The target is the aminoglycoside/hydroxyurea antibiotic resistance kinase from Rickettsia.

Target sequence: MFYQGIKITGYQNNKPIILKLSFAAQDLVNEAEALKAFSGFGAVAILAQKDNALLLERAVSSISLKEYSSDNKIAIACKVMSVLHKASVPKIHHFPNIKDQLKALDKEWDLPKTYLQKARKLRDELLQNSEPQILLHGDLHHENILQNDKQWVVIDPKRVIGYPINEVCAFIMV

Starting minibinder sequence: MTPLERFEAQFNSYVDQGREWFGPDAEFVAERTFVDKDGNSWTFRAVYADRELVVSVEKRPAQ

Predicted complex (target, then binder):
Amino acid sequence: MFYQGIKITGYQNNKPIILKLSFAAQDLVNEAEALKAFSGFGAVAILAQKDNALLLERAVSSISLKEYSSDNKIAIACKVMSVLHKASVPKIHHFPNIKDQLKALDKEWDLPKTYLQKARKLRDELLQNSEPQILLHGDLHHENILQNDKQWVVIDPKRVIGYPINEVCAFIMV
Amino acid sequence: MTPLERFEAQFNSYVDQGREWFGPDAEFVAERTFVDKDGNSWTFRAVYADRELVVSVEKRPAQ
């Protein structure tokens, strides 16, 4: 609703495309970095890029997993995640880390104190994890998983470094 | 300029940029929504097809 840009859907040379334009260009630059990092791992392809513009291949039919009326949504999401999470973290990046995002739990919240204390304890346990971190989509909910012909692709990655379990929250909470 | 008039001008500017990116034989749809100070929603929609641009605006009152 308060998006400062626009998404234009259409065709160019009979190819389905999406053009994103925004005067807040940093968001498009961030999205492009994420899409490049996920190139070949189930994300939509970049066709062209400028500071204030991002031209993308458009999924067809573009039916989202939210709209999909099948019992296998979880299986689709799991397959999508398994492919995405094979992507390498770029050698040079400024991607947010999940541990920095989890620092928000240290703020005051209008929540029952016992729930907040449990959440902080779970965060602390997660951050003791010695497993290598991976590149996450960072906002992988039902509306960001689109049908493309006989396959599923993701859109709108947020380029987050963390653990596989961190990817599940956006899917469950929507 | 009012906030709504500024939003309309931005929308038209984006649509013009879209026509440049897609070219004259393209087909595209653009849509954007402005919420005014009274909570009314104003949805601007542009449909470009057959070398013709059609722009419409729909107002939905605040709930």

All structures and binding outcomes here are computed predictions, not measurements.

Is Trp21Ile/Phe28Gln/Glu31Gln predicted to retain less affinity than the reference, the best design so far? The binder's helical Trp21 lies against target Leu19, Ala48, Lys50, Ala53 and Leu55, and its backbone hydrogen-bonds to Gln12. On the binder's first strand, Phe28 meets target Ile8 and Glu31 grazes target Ile6.

Yes, it retains less, and the variant cannot be placed reliably on the target. Removing two aromatic rings probably costs hydrophobic contact, though the substitutions cannot be judged separately.

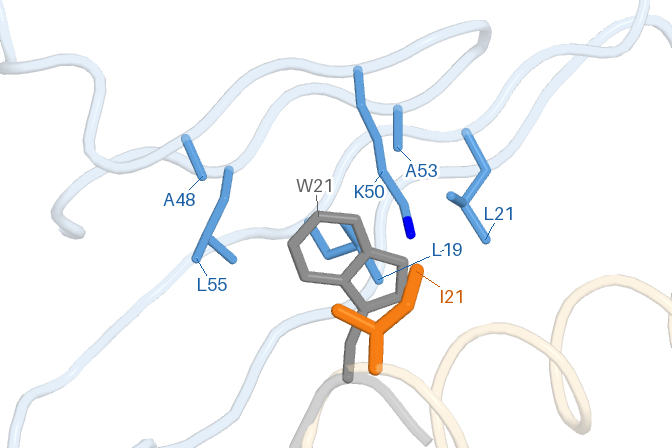
Trp21Ile beside target Leu19, Ala48, Lys50, Ala53 and Leu55, with the old side chain gray, the new one orange and the target's residues blue. These views use one predicted model apiece and draw its polar contacts as dashes; the text goes by what most predictions agree on, which may be fewer bonds.

Does Arg45Ser leave the target bound more firmly in the model than the reference does? The binder's Arg45, on its second strand, makes no lasting contact with the target.

No, about as firmly. Ser45 also stays clear, which probably explains the tolerance, although binder Ala30 picks up target Ile6. The starting design remains the reference.

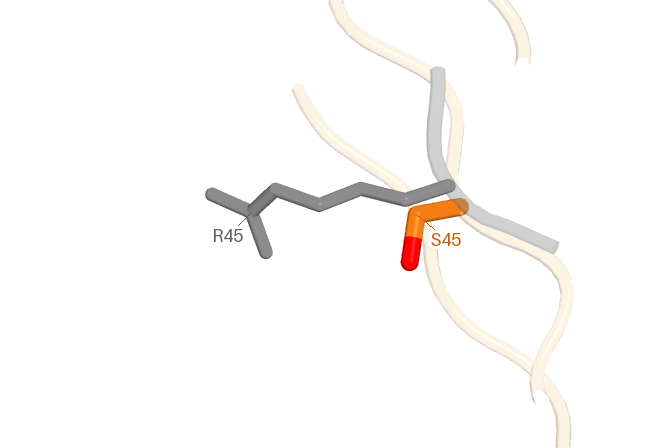
Arg45Ser, with no target residue near enough to draw.

Is Tyr14Ser/Glu27Lys/Phe28Leu a predicted upgrade for binding? The binder's helical Tyr14 hydrogen-bonds to the backbone of target Gln4 and rests against Gly5, Ile6, Leu21 and Phe23. Binder Glu27 pairs backbones with target Tyr11, and binder Phe28 touches target Ile8.

No, it is a downgrade, with no dependable bound structure. Serine is too short to span the surface that tyrosine covers, a plausible cause, though the other substitutions may contribute.

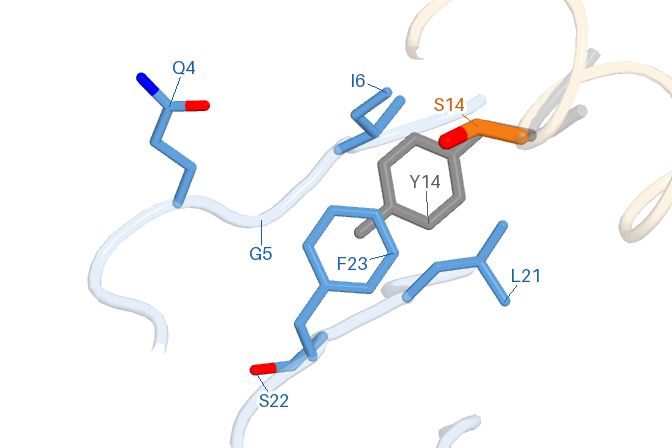
Tyr14Ser with target Gln4, Gly5, Ile6, Leu21, Ser22 and Phe23.

How should Val54Glu rank against the reference in predicted binding? Val54 sits on the binder's third strand, without steady contact with the target.

Above the reference. Glu54 makes no steady contact either, so the contacts do not explain the gain. This variant becomes the reference.

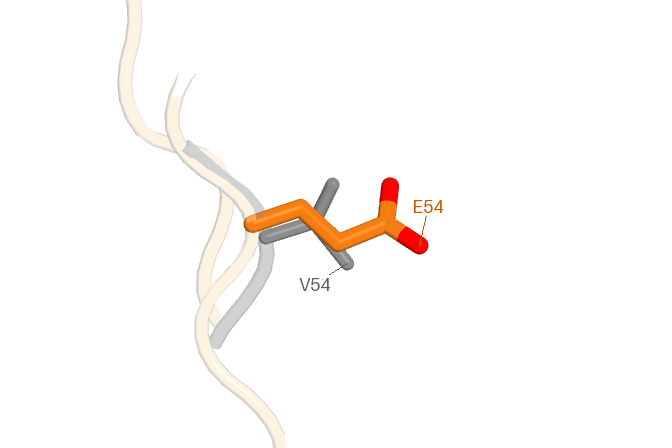
Val54Glu, with no target residue within drawing range.

Is Tyr14Pro/Ala26Tyr/Val29Thr expected to retain less affinity than the reference? Binder Tyr14 now hydrogen-bonds to the backbones of target Gln4 and Phe23, while touching Gly5, Ile6, Leu21 and Ser22. The binder's loop residue Ala26 brushes target Tyr11, and its strand residue Val29 pairs backbones with target Thr9.

Yes, far less, and the model finds no convincing placement. Losing the tyrosine is the likeliest cause, perhaps compounded by proline, which lacks the amide hydrogen that a helix needs.

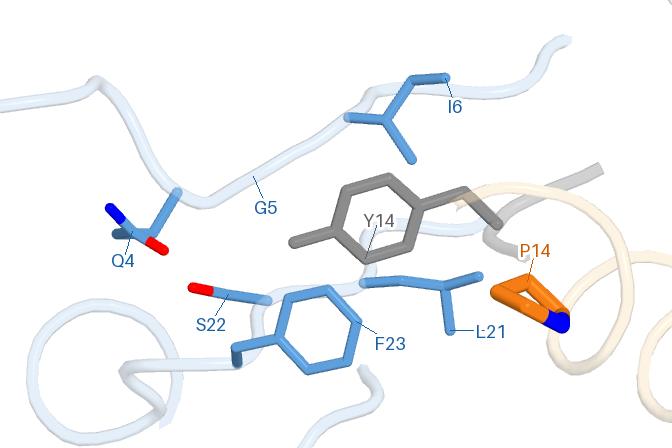
Tyr14Pro, laid onto the earlier design's pose, with target Gln4, Gly5, Ile6, Leu21 and Phe23.

Would Phe28Tyr be expected to hold the target more firmly than the reference does? The binder's Phe28 rests on Ile8 of a target strand.

No, less firmly. Tyr28 still meets target Ile8, and binder Gln10 gains target Phe2, but binder Phe22 loses target Tyr11. Only a hydroxyl has been added, which suggests that this hydrophobic spot is particular about the shape and polarity of its partner.

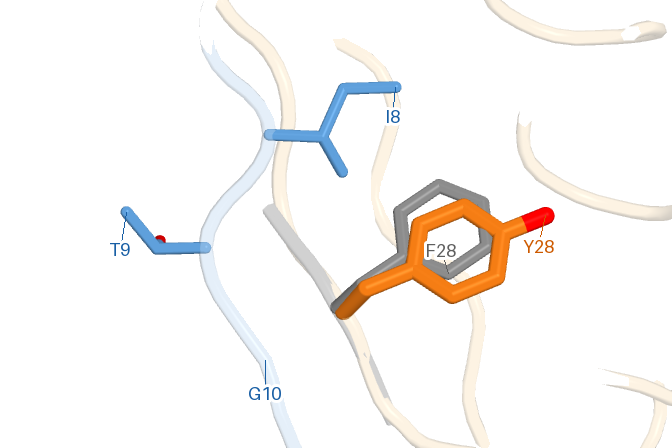
Phe28Tyr with target Ile8, Thr9 and Gly10.

Is Phe28Ile/Glu31Asp/Arg32Met an upgrade in modelled binding? Along the binder's first strand, Phe28 meets target Ile8, Glu31 skims target Ile6, and Arg32 lies against that same Ile6 while hydrogen-bonding to the backbones of target Tyr3 and Gly5.

No, it is a downgrade. The new residues keep the contacts with the target's isoleucines, but Met32 makes neither hydrogen bond, and binder Trp21 loses its bond to target Gln12. Methionine's lack of a side-chain donor and the missing ring at position 28 could both matter.

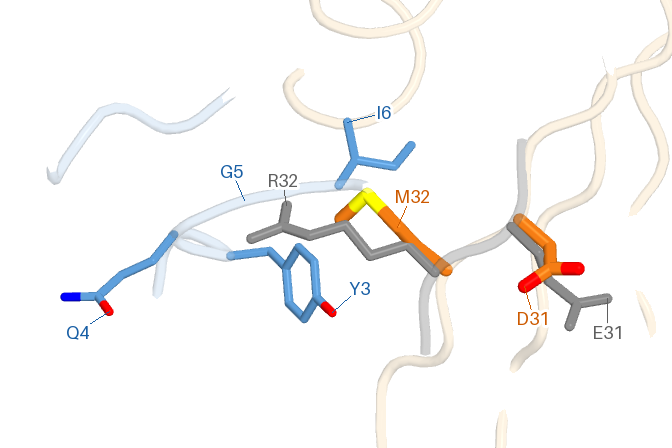
Arg32Met and Glu31Asp with target Tyr3, Gln4, Gly5 and Ile6.

Where does Tyr14Ile rank against the reference in predicted binding? The binder's Tyr14 bridges two target segments, Gln4 to Ile6 and Leu21 to Phe23, with a backbone hydrogen bond partner in each.

Far below the reference, and its position on the target is uncertain. This substitution stands alone, so it isolates the importance of Tyr14. Hydrophobicity is apparently not enough: isoleucine, like serine and proline, lacks the long, flat ring tipped with a hydroxyl.

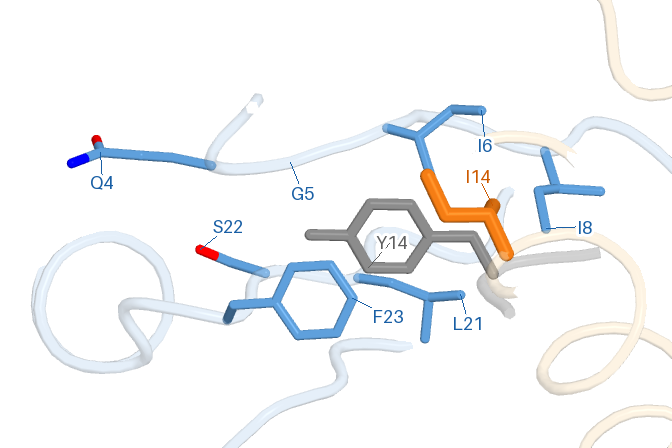
Tyr14Ile with target Gln4, Gly5, Ile6, Ile8, Leu21 and Phe23.

Does Pro3Lys/Glu31Gln/Phe34Leu retain less computed affinity than the reference? The binder's helical Pro3 and strand residue Phe34 have no steady target contact, and its Glu31 only grazes target Ile6.

No, it retains about the same, and the reference stands. Lys3 and Leu34 stay clear, Gln31 brushes target Ile6 and Lys7, and binder Phe22 loses target Gly10 and Tyr11. Peripheral positions like these seem to allow some freedom.

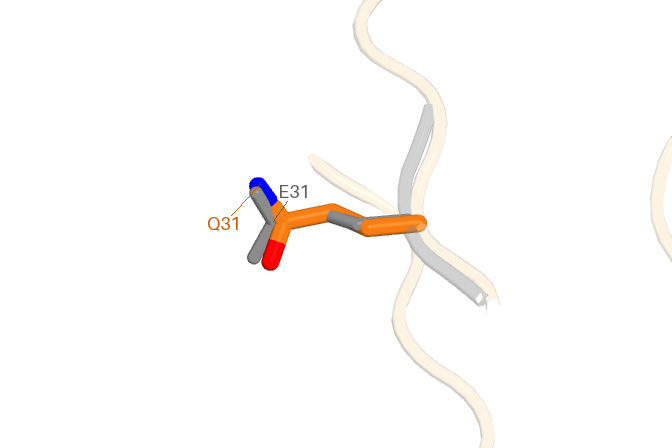
Glu31Gln, with no target residue close enough to show.

Is the target predicted to be bound more firmly by Arg32Gln/Phe34Tyr/Arg60Lys than by the reference? Binder Arg32 touches target Ile6 and hydrogen-bonds to the Tyr3 and Gly5 backbones. Binder Phe34 and Arg60, on the first and third strands, make no lasting contact.

Yes, more firmly, and all three substitutions enter the reference. Gln32 keeps target Ile6 and the Gly5 bond but loses the Tyr3 bond, while Tyr34 and Lys60 stay off the target. Glutamine, unlike methionine, can still donate a hydrogen bond, but the contacts do not explain the gain or show which substitution supplies it.

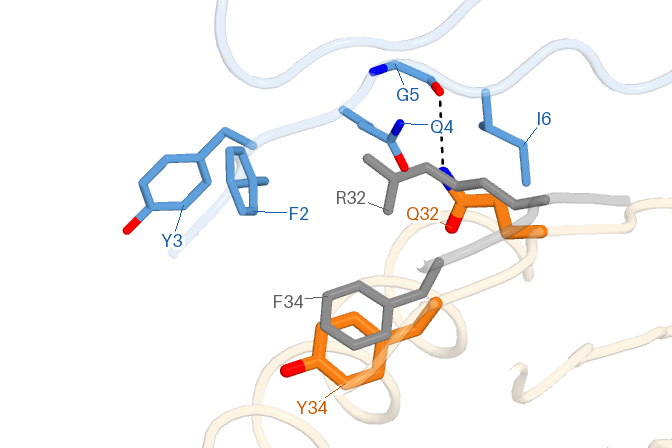
Arg32Gln and Phe34Tyr with target Phe2, Tyr3, Gln4, Gly5 and Ile6.

Is Arg6Glu an expected upgrade for binding? Arg6 lies early in the binder's helix and has no steady partner on the target.

No, it is a sideways move, and is not kept. Glu6 finds no partner either, so charge at this position seems to matter little.

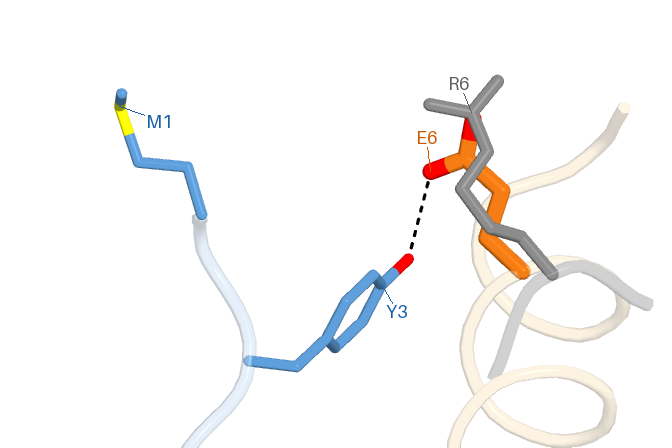
Arg6Glu with target Met1 and Tyr3.

How should Arg6Glu/Ser13Asp/Ala49Lys rank in modelled binding? The binder's helical Ser13 lightly touches target Phe23, while its Arg6 and second-strand Ala49 make no steady contact.

About level with the reference, which stays. None of the new residues engages the target, and binder Tyr14 loses its hydrogen bond to the backbone of target Phe23. That particular bond appears dispensable.

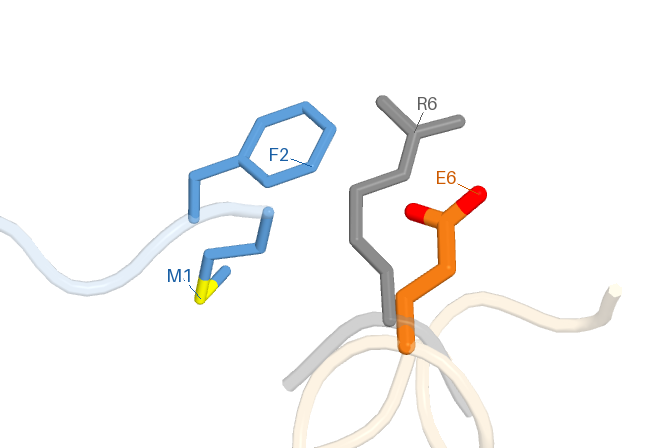
Arg6Glu with target Met1 and Phe2.

Is Phe11Leu/Trp21Phe/Ala30Asp predicted to retain less affinity than the reference? The binder's helical Phe11 meets target Ile6, and its strand residue Ala30 meets target Ile8. Binder Trp21 covers target Leu19, Ala48, Lys50, Ala53 and Leu55 and bonds through its backbone to Gln12.

Yes, far less, and no trustworthy complex emerges. Two hydrophobic side chains shrink, and a charge arrives where alanine met an isoleucine. Any of these could be responsible.

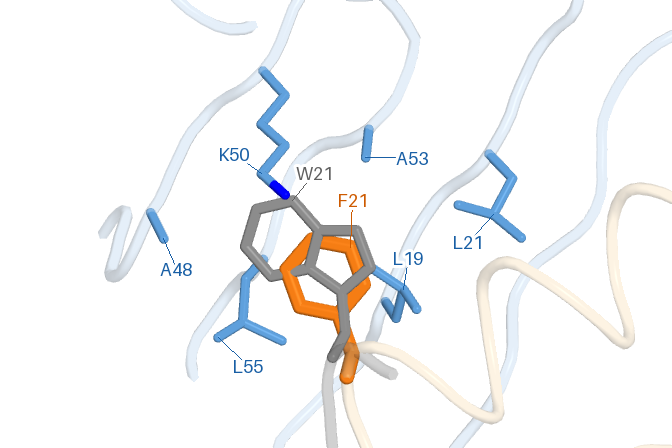
Trp21Phe with target Leu19, Leu21, Ala48, Lys50, Ala53 and Leu55.

Does Arg6Trp/Phe28Tyr/Val29Gln give a firmer predicted hold on the target than the reference does? Binder Arg6 has no steady contact, Phe28 rests on target Ile8, and Val29 pairs backbones with target Thr9.

No, the hold is less firm. Trp6 reaches target Phe23, and Tyr28 and Gln29 keep the old contacts. However, binder Tyr14 loses target Ser22, binder Trp21 loses target Ala48, and binder Gln17 loses a hydrogen bond to target Asn52. Phe28Tyr was already unfavorable alone, so it may account for the decline.

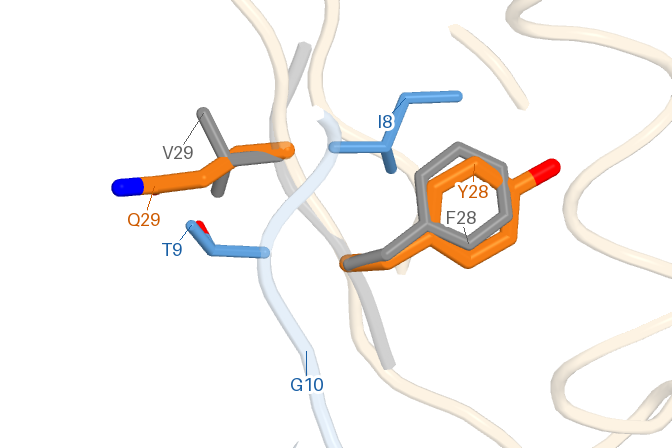
Val29Gln and Phe28Tyr with target Ile8, Thr9 and Gly10.

Is Gly18Ala a computed upgrade for binding? Gly18, in the binder's helix, just brushes target Ile8, Leu19 and Leu21.

No, it is a sideways move, and the reference keeps glycine. Ala18 brushes the same residues, while binder Phe22 loses target Gly10 and Tyr11. There seems to be room for a methyl group but little benefit from it.

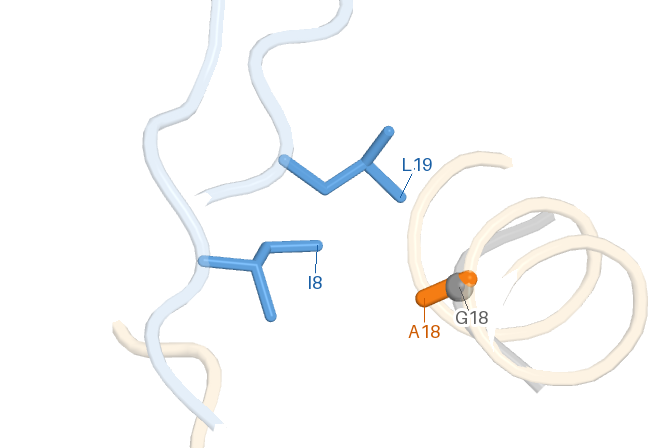
Gly18Ala with target Ile8 and Leu19.

Where should Ala26Gly/Val29Thr/Thr33Glu rank in predicted binding? The binder's loop residue Ala26 grazes target Tyr11. On the strand that follows, Val29 pairs backbones with target Thr9, and Thr33 makes no steady contact.

Above the reference, which it replaces. Thr29 keeps the pairing and adds a hydrogen bond to target Thr9. Gly26 still grazes target Tyr11, Glu33 brushes target Gln4, and binder Gln10 gains a bond to that glutamine's backbone. Threonine offers valine's strand-friendly branching plus a hydroxyl, which may help, though no variant tests it alone.

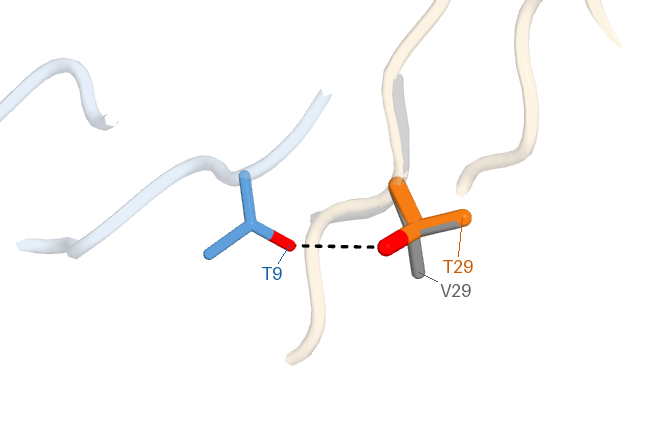
Val29Thr with target Thr9.

Is Phe7His/Ala30Ser/Tyr34Trp expected to retain less affinity than the reference? The binder's helical Phe7 skims target Gln4, Ala30 sits against target Ile8, and Tyr34 has no lasting contact.

Yes, it retains less, despite new contacts. His7 and binder Gln32 reach target Phe2, Trp34 meets target Met1, and Ser30 keeps target Ile8 while hydrogen-bonding to the Lys7 backbone. Meanwhile binder Gln10 loses target Gln4 and Phe23, and binder Thr29 loses its extra bond to target Thr9. Contacts at the target's chain end may be poor compensation.

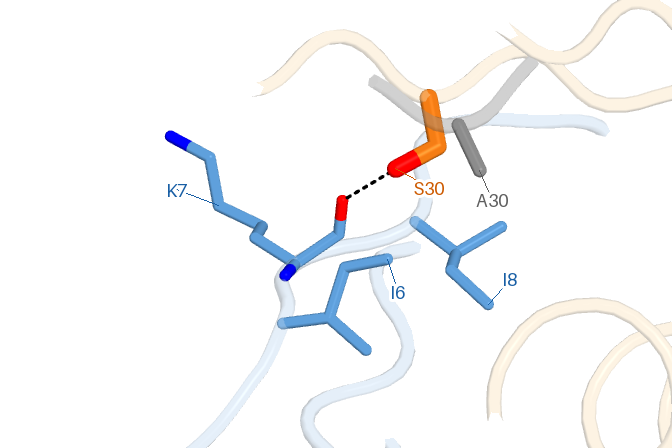
Ala30Ser with target Ile6, Lys7 and Ile8.

Does Gly18Thr/Phe22Gln/Glu33Asp leave the target more firmly bound in the model than the reference does? Binder Phe22, on the helix, spreads across target Ile8 to Tyr11, Ile17 and Leu19. Binder Gly18 lightly touches target Ile8, Leu19 and Leu21, and binder Glu33 brushes target Gln4.

No, far less firmly, and the variant has no reliable docked position. Glutamine is probably a poor replacement for a ring on this hydrophobic surface, and threonine may crowd the space that glycine leaves.

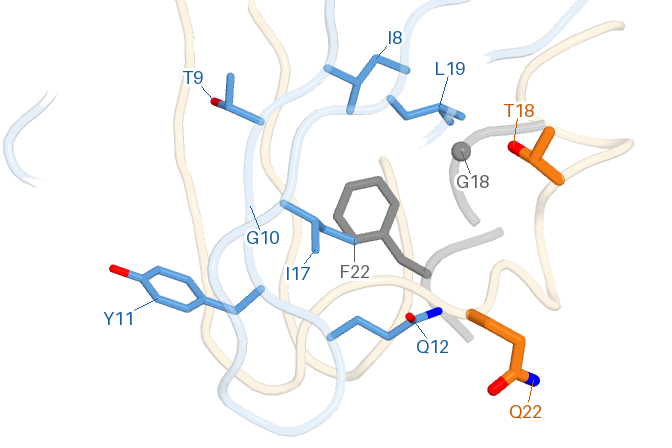
Phe22Gln and Gly18Thr, laid onto the earlier design's pose, with target Ile8, Gly10, Tyr11, Ile17 and Leu19.

Is Leu4Ala/Gly18Ala/Ser41Thr a predicted upgrade for binding? The binder's helical Leu4 and second-strand Ser41 make no steady contact, and its Gly18 grazes target Ile8, Leu19 and Leu21.

No, it is a sideways move, and is not kept. Ala4 and Thr41 stay clear, Ala18 settles against target Ile8, and binder Thr29 loses its extra hydrogen bond to target Thr9. Alanine again seems tolerated at position 18, and that extra bond looks optional.

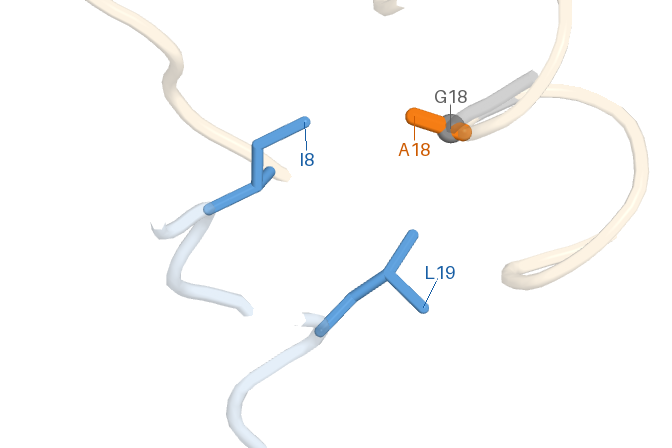
Gly18Ala next to target Ile8 and Leu19.

The best design overall carries Ala26Gly/Val29Thr/Arg32Gln/Thr33Glu/Phe34Tyr/Val54Glu/Arg60Lys. It is predicted to bind far better than the starting design, with a confidently modelled interface.

Final sequence: MTPLERFEAQFNSYVDQGREWFGPDGEFTAEQEYVDKDGNSWTFRAVYADRELEVSVEKKPAQ

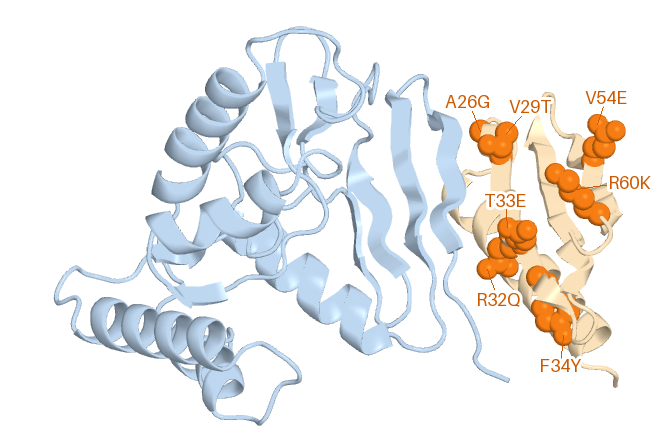
The whole final complex, with the target pale blue, the binder pale orange and side chains that differ from the start as orange spheres.

For this target, the predictions favor a helix that lays aromatic side chains across a largely hydrophobic surface. Binder Tyr14 bridges the target's Gln4 loop and Leu21 to Phe23, and is the best-supported requirement. Binder Trp21 covers the patch around target Leu19 and Leu55, Phe22 lies by target Ile8 and Ile17, and Phe11 meets target Ile6, although these three were only changed alongside other substitutions. Binder Gln10 and Gln17 add hydrogen bonds to target Gln4 and Asn52.

The predictions also favor a binder strand that pairs through positions 27 and 29 with target Tyr11 and Thr9. It does best with Phe28 and a small, nonpolar Ala30 against target Ile8. Threonine at 29 and a hydrogen bond donor such as glutamine at 32, facing the backbone of target Gly5, both belong to improved variants.

They disfavor shrinking the aromatic residues or making them more polar, even by a hydroxyl at position 28, and suggest keeping binder position 18 to glycine or alanine. Added contacts alone do not ensure better predicted binding, while positions away from the target are mostly tolerant and can bring gains, as Val54Glu does.